Design review of a minibinder against a VOC family protein

The starting design is a helical minibinder of 84 residues that sits against a VOC family protein from Terrabacteria group bacterium ANGP1. All structures and outcomes here are model predictions, and none comes from an experiment.

Target sequence: MPSGAASLAFPEIPGIVRIHHVGIVVRDAEAAAETYRRALGVEPMAFEDYRGTAKVAFLRAGDTLLELIEPLTDDGPWAAALRERGEGAHHFALEVVDLRAAVTALGAAGLGFLDPRPSRGTGNTLSVFLDPSGTGGTLIELVQQIQVQATS

Starting design: MTFKELSKKSTKLVLKYLREIKKENPELLKGDPDEDKVFDKVYGKVMKEVIEEDPEFAKSKAVQLYVMTTVAFIMNQNLDKVLA

This is the structural model for those sequences.
Amino acid sequence: MPSGAASLAFPEIPGIVRIHHVGIVVRDAEAAAETYRRALGVEPMAFEDYRGTAKVAFLRAGDTLLELIEPLTDDGPWAAALRERGEGAHHFALEVVDLRAAVTALGAAGLGFLDPRPSRGTGNTLSVFLDPSGTGGTLIELVQQIQVQATS
Amino acid sequence: MTFKELSKKSTKLVLKYLREIKKENPELLKGDPDEDKVFDKVYGKVMKEVIEEDPEFAKSKAVQLYVMTTVAFIMNQNLDKVLA
Repeated sequence: MPSGAASLAFPEIPGIVRIHHVGIVVRDAEAAAETYRRALGVEPMAFEDYRGTAKVAFLRAGDTLLELIEPLTDDGPWAAALRERGEGAHHFALEVVDLRAAVTALGAAGLGFLDPRPSRGTGNTLSVFLDPSGTGGTLIELVQQIQVQATS
Repeated sequence: MTFKELSKKSTKLVLKYLREIKKENPELLKGDPDEDKVFDKVYGKVMKEVIEEDPEFAKSKAVQLYVMTTVAFIMNQNLDKVLA
């Protein structure tokens, strides 16, 4: 029996909190947001320019967000998705309590990442994307909300 | 080495090396925290110490991922407060 088994144990992905958001690639974020408002009664909360590469409309659907992503450049993954598949769902994000633990556990289990280094996203988050070859072709993001330190 | 020990060691070392950068060349910390230069330097230094202490443990992909995510996590906090 390895003496360090408990200290080497990784948590199960115990902290999947909710679906944080569904990313939806669209040709025009404002027009798509209006369509959702009219059809579903969901008001856009905000629009954000993501690093000059996308305009993102945020729509609250209960405890989750719909992110309508309009590519602003001809390159990058959102523009590629729009060209290859048209408008529609691109990925969904699972909010996790501890992204470091989740990445560690999934990596140890052999799951791949598009880039295992967490990157900053919209809304003060850190996230990674799983390699879809390991999840049956579905693009899944793991997201942790960064908490602002109140004191230190 | 255990992951409990890695957690404490990696956090301490990330803060140490970020403080050294702040003292020696603070301009490097004023850019985007996702910039590769500072990330790569801190990650490399922390991993060097983990390798020196326990080279078999350091070969683990899980260990490397844990250190990588710890560096990213700390660098995305308010560095003025965290490194005070």

Helix 4 supplies most of the binder's interface. Its Leu65, Met68 and Thr69 cover a patch formed by target Val103 and the loop from Pro116 to Pro118. Binder Tyr66, Thr69, Thr70 and Phe73 gather around target Arg100, while Phe73 and Asn76 reach Leu126 on a target strand. In and just before helix 2, binder Asp32, Asp34 and Asp36 form salt bridges with target Arg120, Arg51 and Arg117, respectively. Each variant is made from the incumbent, the best design at that point, and compared with it.

Variant 1. T69V replaces the hydroxyl of binder Thr69 with a methyl group, where helix 4 meets target Arg100, Val103 and Pro118. Predicted binding is weaker, and threonine stays. The variant cannot be placed on the target with confidence, so its contacts offer no explanation. Since the side chains are similar in size, the hydroxyl may matter.

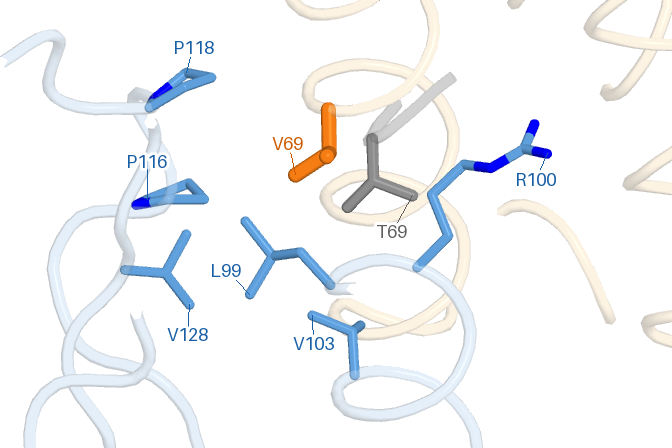
T69V, with the old side chain in gray, the new one in orange and target residues, including Arg100, Val103 and Pro118, in blue. Dashes in these pictures mark polar contacts in a single prediction; the discussion ignores those that don't recur across predictions.

Variant 2. F73I removes an aromatic ring on helix 4 that lies against target Arg100 and Leu126. The variant is predicted to bind better and becomes the incumbent. Ile73 keeps only the Leu126 contact, and binder Tyr66 gains a hydrogen bond to target Arg100. The smaller hydrophobic side chain may cover the leucine while leaving the arginine room to settle.

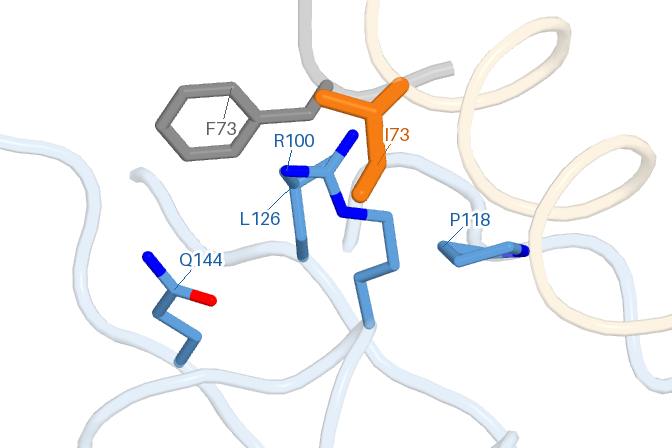
F73I beside target Arg100, Pro118, Leu126 and Gln144.

Variant 3. A62M lengthens binder Ala62, a helix 4 residue that only grazes target Thr104 and Ala108. By the model, this variant is far less likely to bind, and alanine is retained. No reliable pose emerges. One possibility is that methionine needs more room than the facing target helix allows.

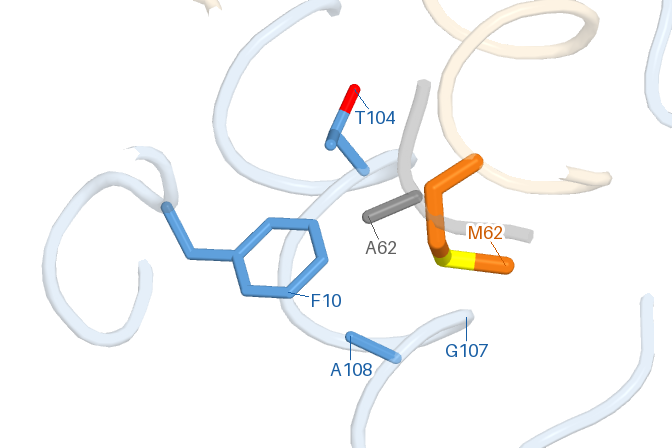
A62M with target Phe10, Thr104, Gly107 and Ala108.

Variant 4. Q77E puts a negative charge in the loop after helix 4, where Gln77 has no lasting contact with the target. Predicted binding is essentially unchanged, so the incumbent stands. Glutamate finds no steady partner either, which probably explains why the charge makes so little difference.

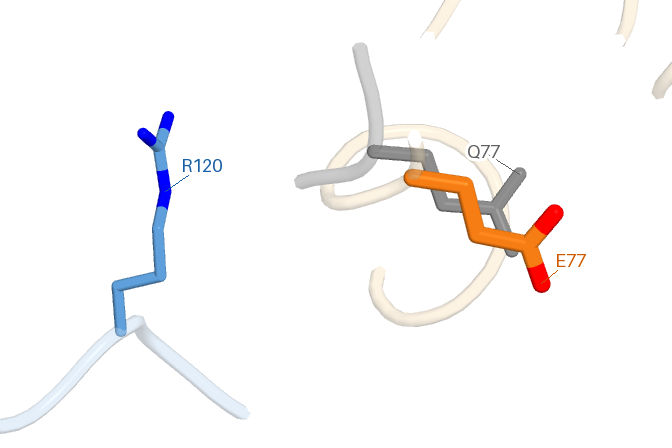
Q77E shown with target Arg120.

Variant 5. A62E introduces an acid where the binder's alanine lightly brushes target Thr104 and Ala108. The mutation is expected to reduce affinity and is dropped. Glu62 rests against both residues and reaches target Pro11, so added contact does not guarantee a gain. Taken with methionine, this suggests a preference for a small side chain, and partly burying a charge may add to the cost.

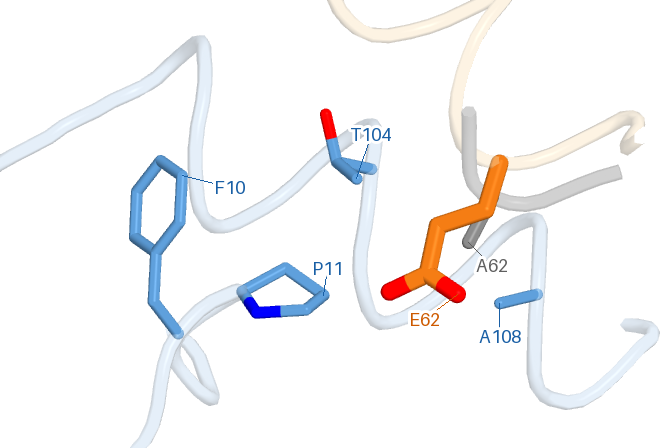
A62E among target Phe10, Pro11, Thr104 and Ala108.

Variant 6. F3K substitutes lysine for the helix 1 phenylalanine, which touches target Thr104 in the incumbent. Predicted binding is reduced, and Phe3 remains. Lys3 lies against target Phe10 instead, and binder Tyr66 also trades Thr104 for Phe10. The ring at position 3 may help organize packing on the target helix in a way a flexible, charged chain cannot.

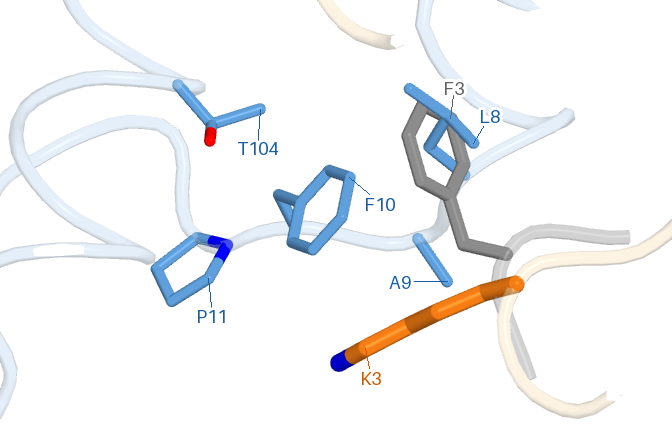
F3K near target Phe10, Pro11 and Thr104.

Variant 7. N76A trims binder Asn76 at the end of helix 4, where it contacts target Arg120 and Leu126 and has a backbone hydrogen bond with Arg120. Predicted binding is improved, and the mutation is carried forward with F73I. Ala76 sits against target Leu126 and Ile146, with a backbone hydrogen bond to Asn124. Elsewhere, binder Glu35 gains a salt bridge to target Arg120, and binder Met68 leaves target Arg117. A methyl group plausibly suits this hydrophobic spot better than an amide does.

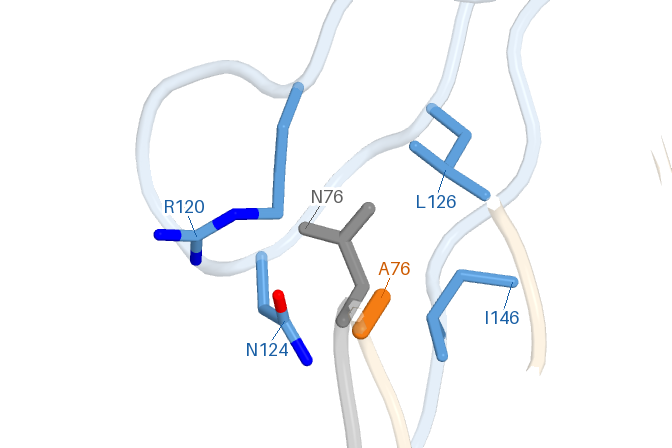
N76A with target Arg120, Asn124, Leu126 and Ile146, the old binder superimposed on the new pose.

Variant 8. L65F enlarges the helix 4 leucine that nestles against target Val103, Phe113 and Pro116. The variant is predicted to bind worse and is set aside. Phe65 retains those neighbors and adds target Gly107, so lost contacts are not the evident cause. The rigid ring may simply fit this patch less comfortably.

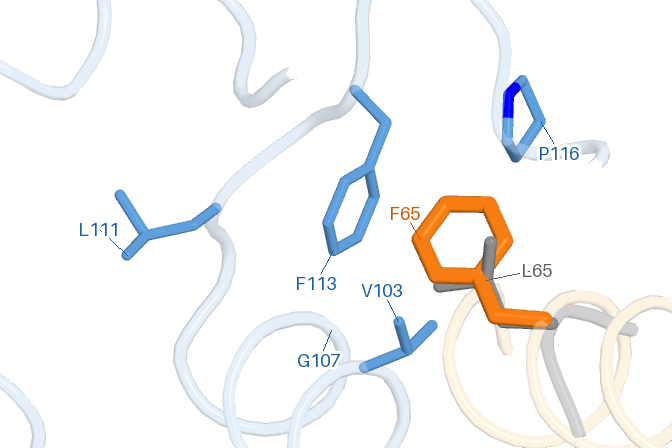
L65F among target Val103, Gly107, Phe113 and Pro116.

Variant 9. F39D places an acid on helix 2, where binder Phe39 leans on target Arg117. Predicted binding weakens, leaving the incumbent in place. Asp39 hardly reaches the arginine and forms no salt bridge, although binder Met68 regains contact with it. Nonpolar packing along the arginine seems more useful here than a short, oppositely charged side chain.

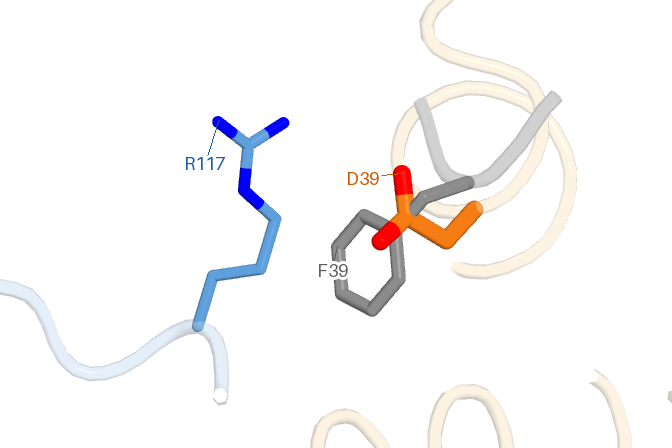
F39D next to target Arg117.

Variant 10. E35R reverses the charge of binder Glu35 on helix 2, which forms salt bridges with target Arg51 and Arg120 and a backbone hydrogen bond with Arg117. The model makes this variant less likely to bind, and it is not kept. Arg35 has only a glancing contact with Arg117, and binder Leu65 loses target Pro116. The likely cause is that attraction to a cluster of arginines gives way to repulsion.

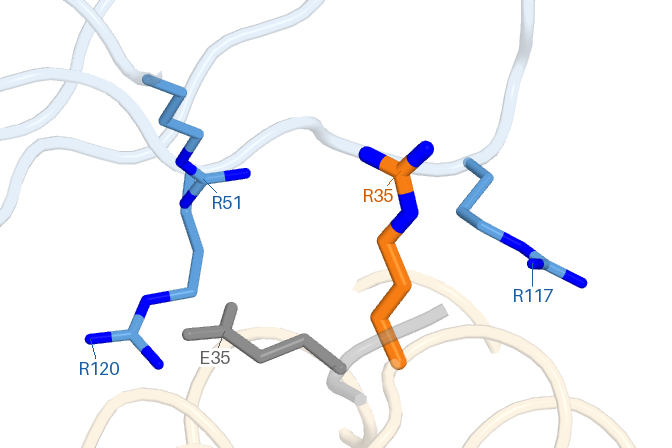
E35R with target Arg51, Arg117 and Arg120.

Variant 11. F39W exchanges the phenylalanine resting on target Arg117 for a larger aromatic residue. Predicted binding stays about the same, and the mutation is not adopted. Trp39 lies against the same arginine, suggesting that the extra ring surface has little to contribute.

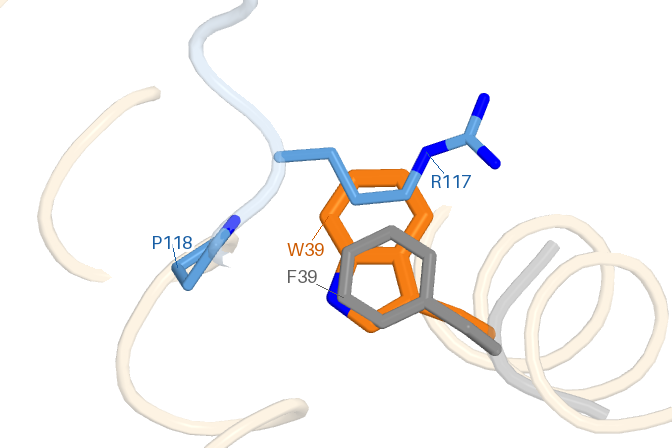
F39W beside target Arg117 and Pro118.

Variant 12. E35D shortens the binder glutamate that bridges target Arg51 and Arg120 by one methylene, preserving its charge. This is expected to reduce affinity, so Glu35 stays. Asp35 holds no steady target contact, and a new salt bridge from binder Asp34 to target Arg51 apparently does not compensate. Position 35 seems to need reach as well as negative charge.

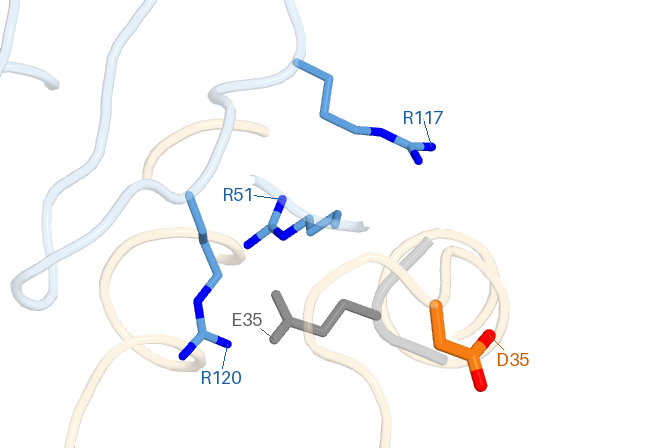
E35D shown with target Arg51, Arg117 and Arg120.

Variant 13. T70W puts tryptophan in place of the helix 4 threonine that hydrogen bonds to target Arg100. There is no appreciable change in predicted binding, and Thr70 is retained. Trp70 lies against the arginine, while binder Met68 picks up target Arg117. Contact with the broad ring may offset the lost hydrogen bond.

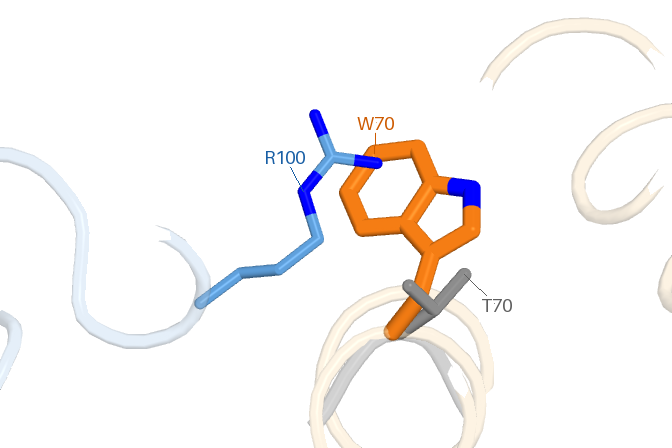
T70W next to target Arg100.

Variant 14. S7R brings a long, positive side chain to helix 1, where Ser7 just skims target Arg100. The variant is predicted to bind worse and is discarded. Arg7 makes no persistent contact with the target. Repulsion between the two arginines is a reasonable inference.

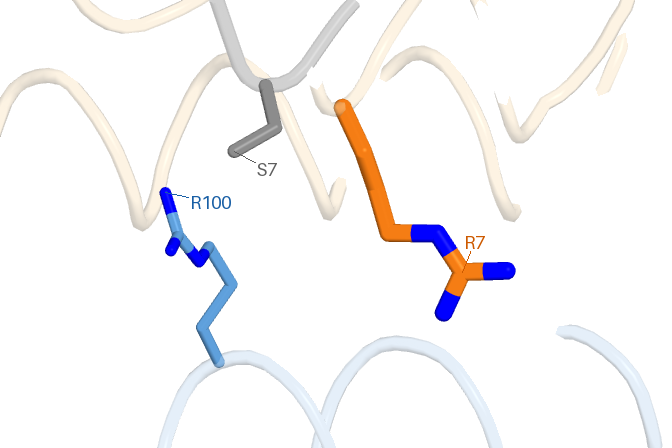
S7R shown with target Arg100.

Variant 15. T70V preserves the branched shape of binder Thr70 but removes its hydroxyl, the hydrogen bond partner of target Arg100. Predicted binding is much weaker, and the incumbent holds. Val70 still touches the arginine, but binder Tyr66 also loses its hydrogen bond to it, and binder Leu65 leaves target Pro116. Binder Ala62 shifts from target Ala108 to Gly107, while binder Met68 gains target Arg117 and binder Gln77 bonds to the backbone of target Gln149. Because tryptophan is tolerated, the missing hydroxyl alone is an insufficient explanation, and the wider rearrangement may be responsible.

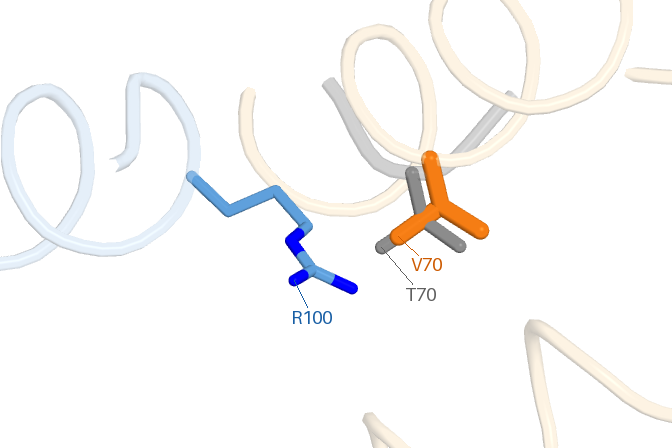
T70V beside target Arg100.

Variant 16. S7E gives a negative charge to the helix 1 position where serine faintly contacts target Arg100. Predicted binding is about level with the incumbent's, so serine stays. Glu7 forms a salt bridge with the arginine, and binder Asn78 meets target Val148. The new ion pair may repay little more than the cost of displacing water and restraining the side chains.

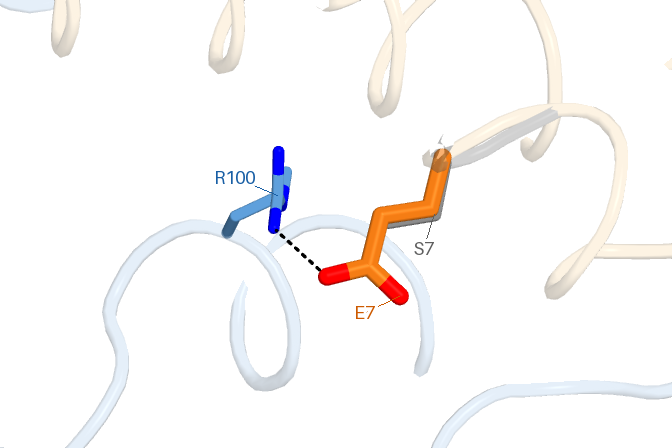
S7E with target Arg100, the old binder superimposed on the new pose.

Variant 17. F39L replaces the helix 2 ring that lies along target Arg117 with a smaller aliphatic side chain. The mutation is expected to enhance affinity and joins F73I and N76A in the incumbent. Leu39 keeps the arginine contact, and binder Met68 moves from target Pro116 to Arg117. Leucine may supply the nonpolar surface that aspartate lacks while fitting more easily than either aromatic residue.

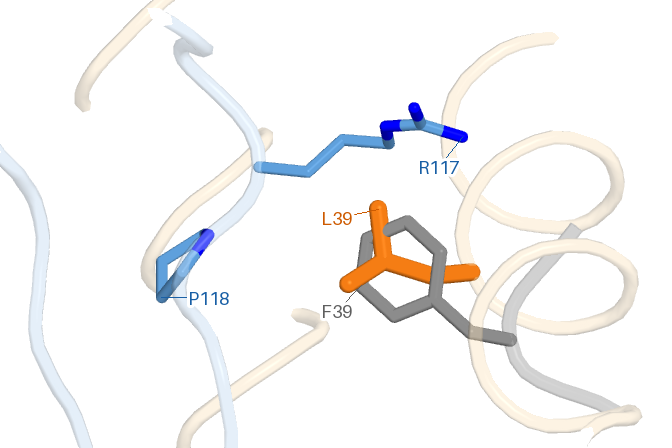
F39L beside target Arg117 and Pro118.

Variant 18. S7D installs a short acid at binder Ser7, which is still only marginally in touch with target Arg100. Predicted binding is effectively unchanged, and the mutation is left out. Asp7 forms a salt bridge with Arg100, and binder Ile73 also comes into contact with that residue. As with glutamate, pairing charges here appears to bring no net benefit.

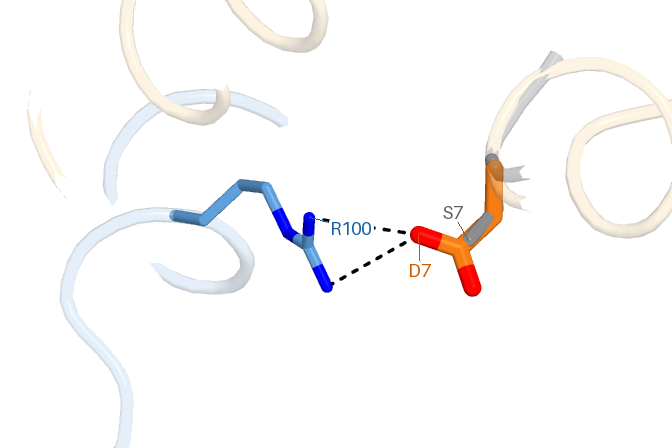
S7D next to target Arg100.

Variant 19. D34M makes a helix 2 position hydrophobic, replacing an aspartate that has no stable target contact in the incumbent. Predicted binding is reduced, and Asp34 is kept. Met34 only brushes target Arg120, while binder Ala76 loses both its contact with Arg120 and its backbone hydrogen bond to target Asn124. Binder Ile73 gains contact with target Arg100. The aspartate may help indirectly, through longer-range attraction to the arginines or by stabilizing the start of its helix.

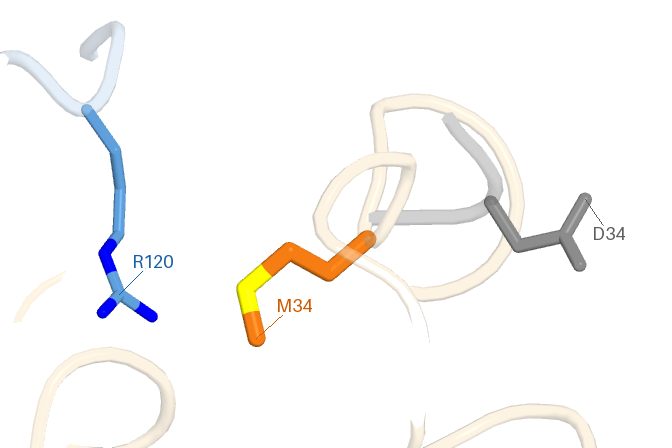
D34M shown with target Arg120.

The best design overall carries F39L, F73I and N76A. It is predicted to bind far better than the starting design, and its interface is modelled with confidence.

Final design: MTFKELSKKSTKLVLKYLREIKKENPELLKGDPDEDKVLDKVYGKVMKEVIEEDPEFAKSKAVQLYVMTTVAIIMAQNLDKVLA

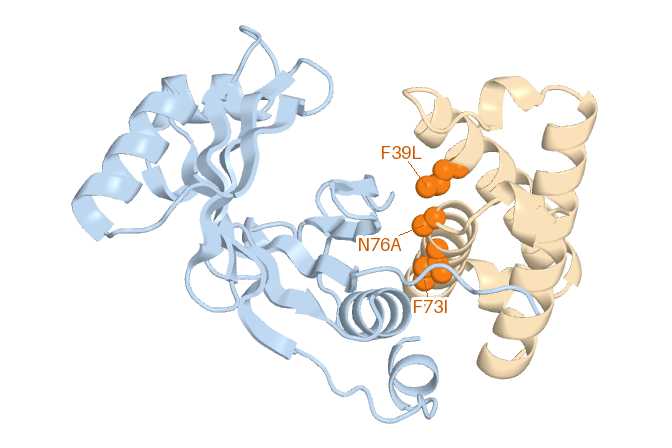
The whole final complex, with the target in pale blue, the binder in pale orange and the side chains changed by F39L, F73I and N76A as orange spheres.

Against this target, the predictions favor an interface carried by helix 4, with compact side chains on the hydrophobic patches. Binder Ala62 faces target Thr104 and Ala108, and binder Leu65 covers target Val103, Phe113 and Pro116. Binder Ile73 and Ala76 meet target Leu126, with the backbone at position 76 close enough to bond to target Asn124. At each of these binder positions, the larger residues examined are predicted to bind worse. Around target Arg100, the model prefers threonine to valine at binder positions 69 and 70, although 70 also tolerates tryptophan. Binder Tyr66 and Phe3 add aromatic packing against target Thr104.

On helix 2, the predictions favor a long acid at binder position 35 to reach target Arg120, a medium-sized hydrophobic residue at 39 against target Arg117, and retention of binder Asp34. They argue against shortening Glu35, placing aspartate at 39, or introducing positive charge at binder positions 3, 7 or 35. Although the site is rich in arginine, extra acids at binder positions 7 and 77 bring no predicted gain, so negative charge appears to help only where its position and reach suit the target.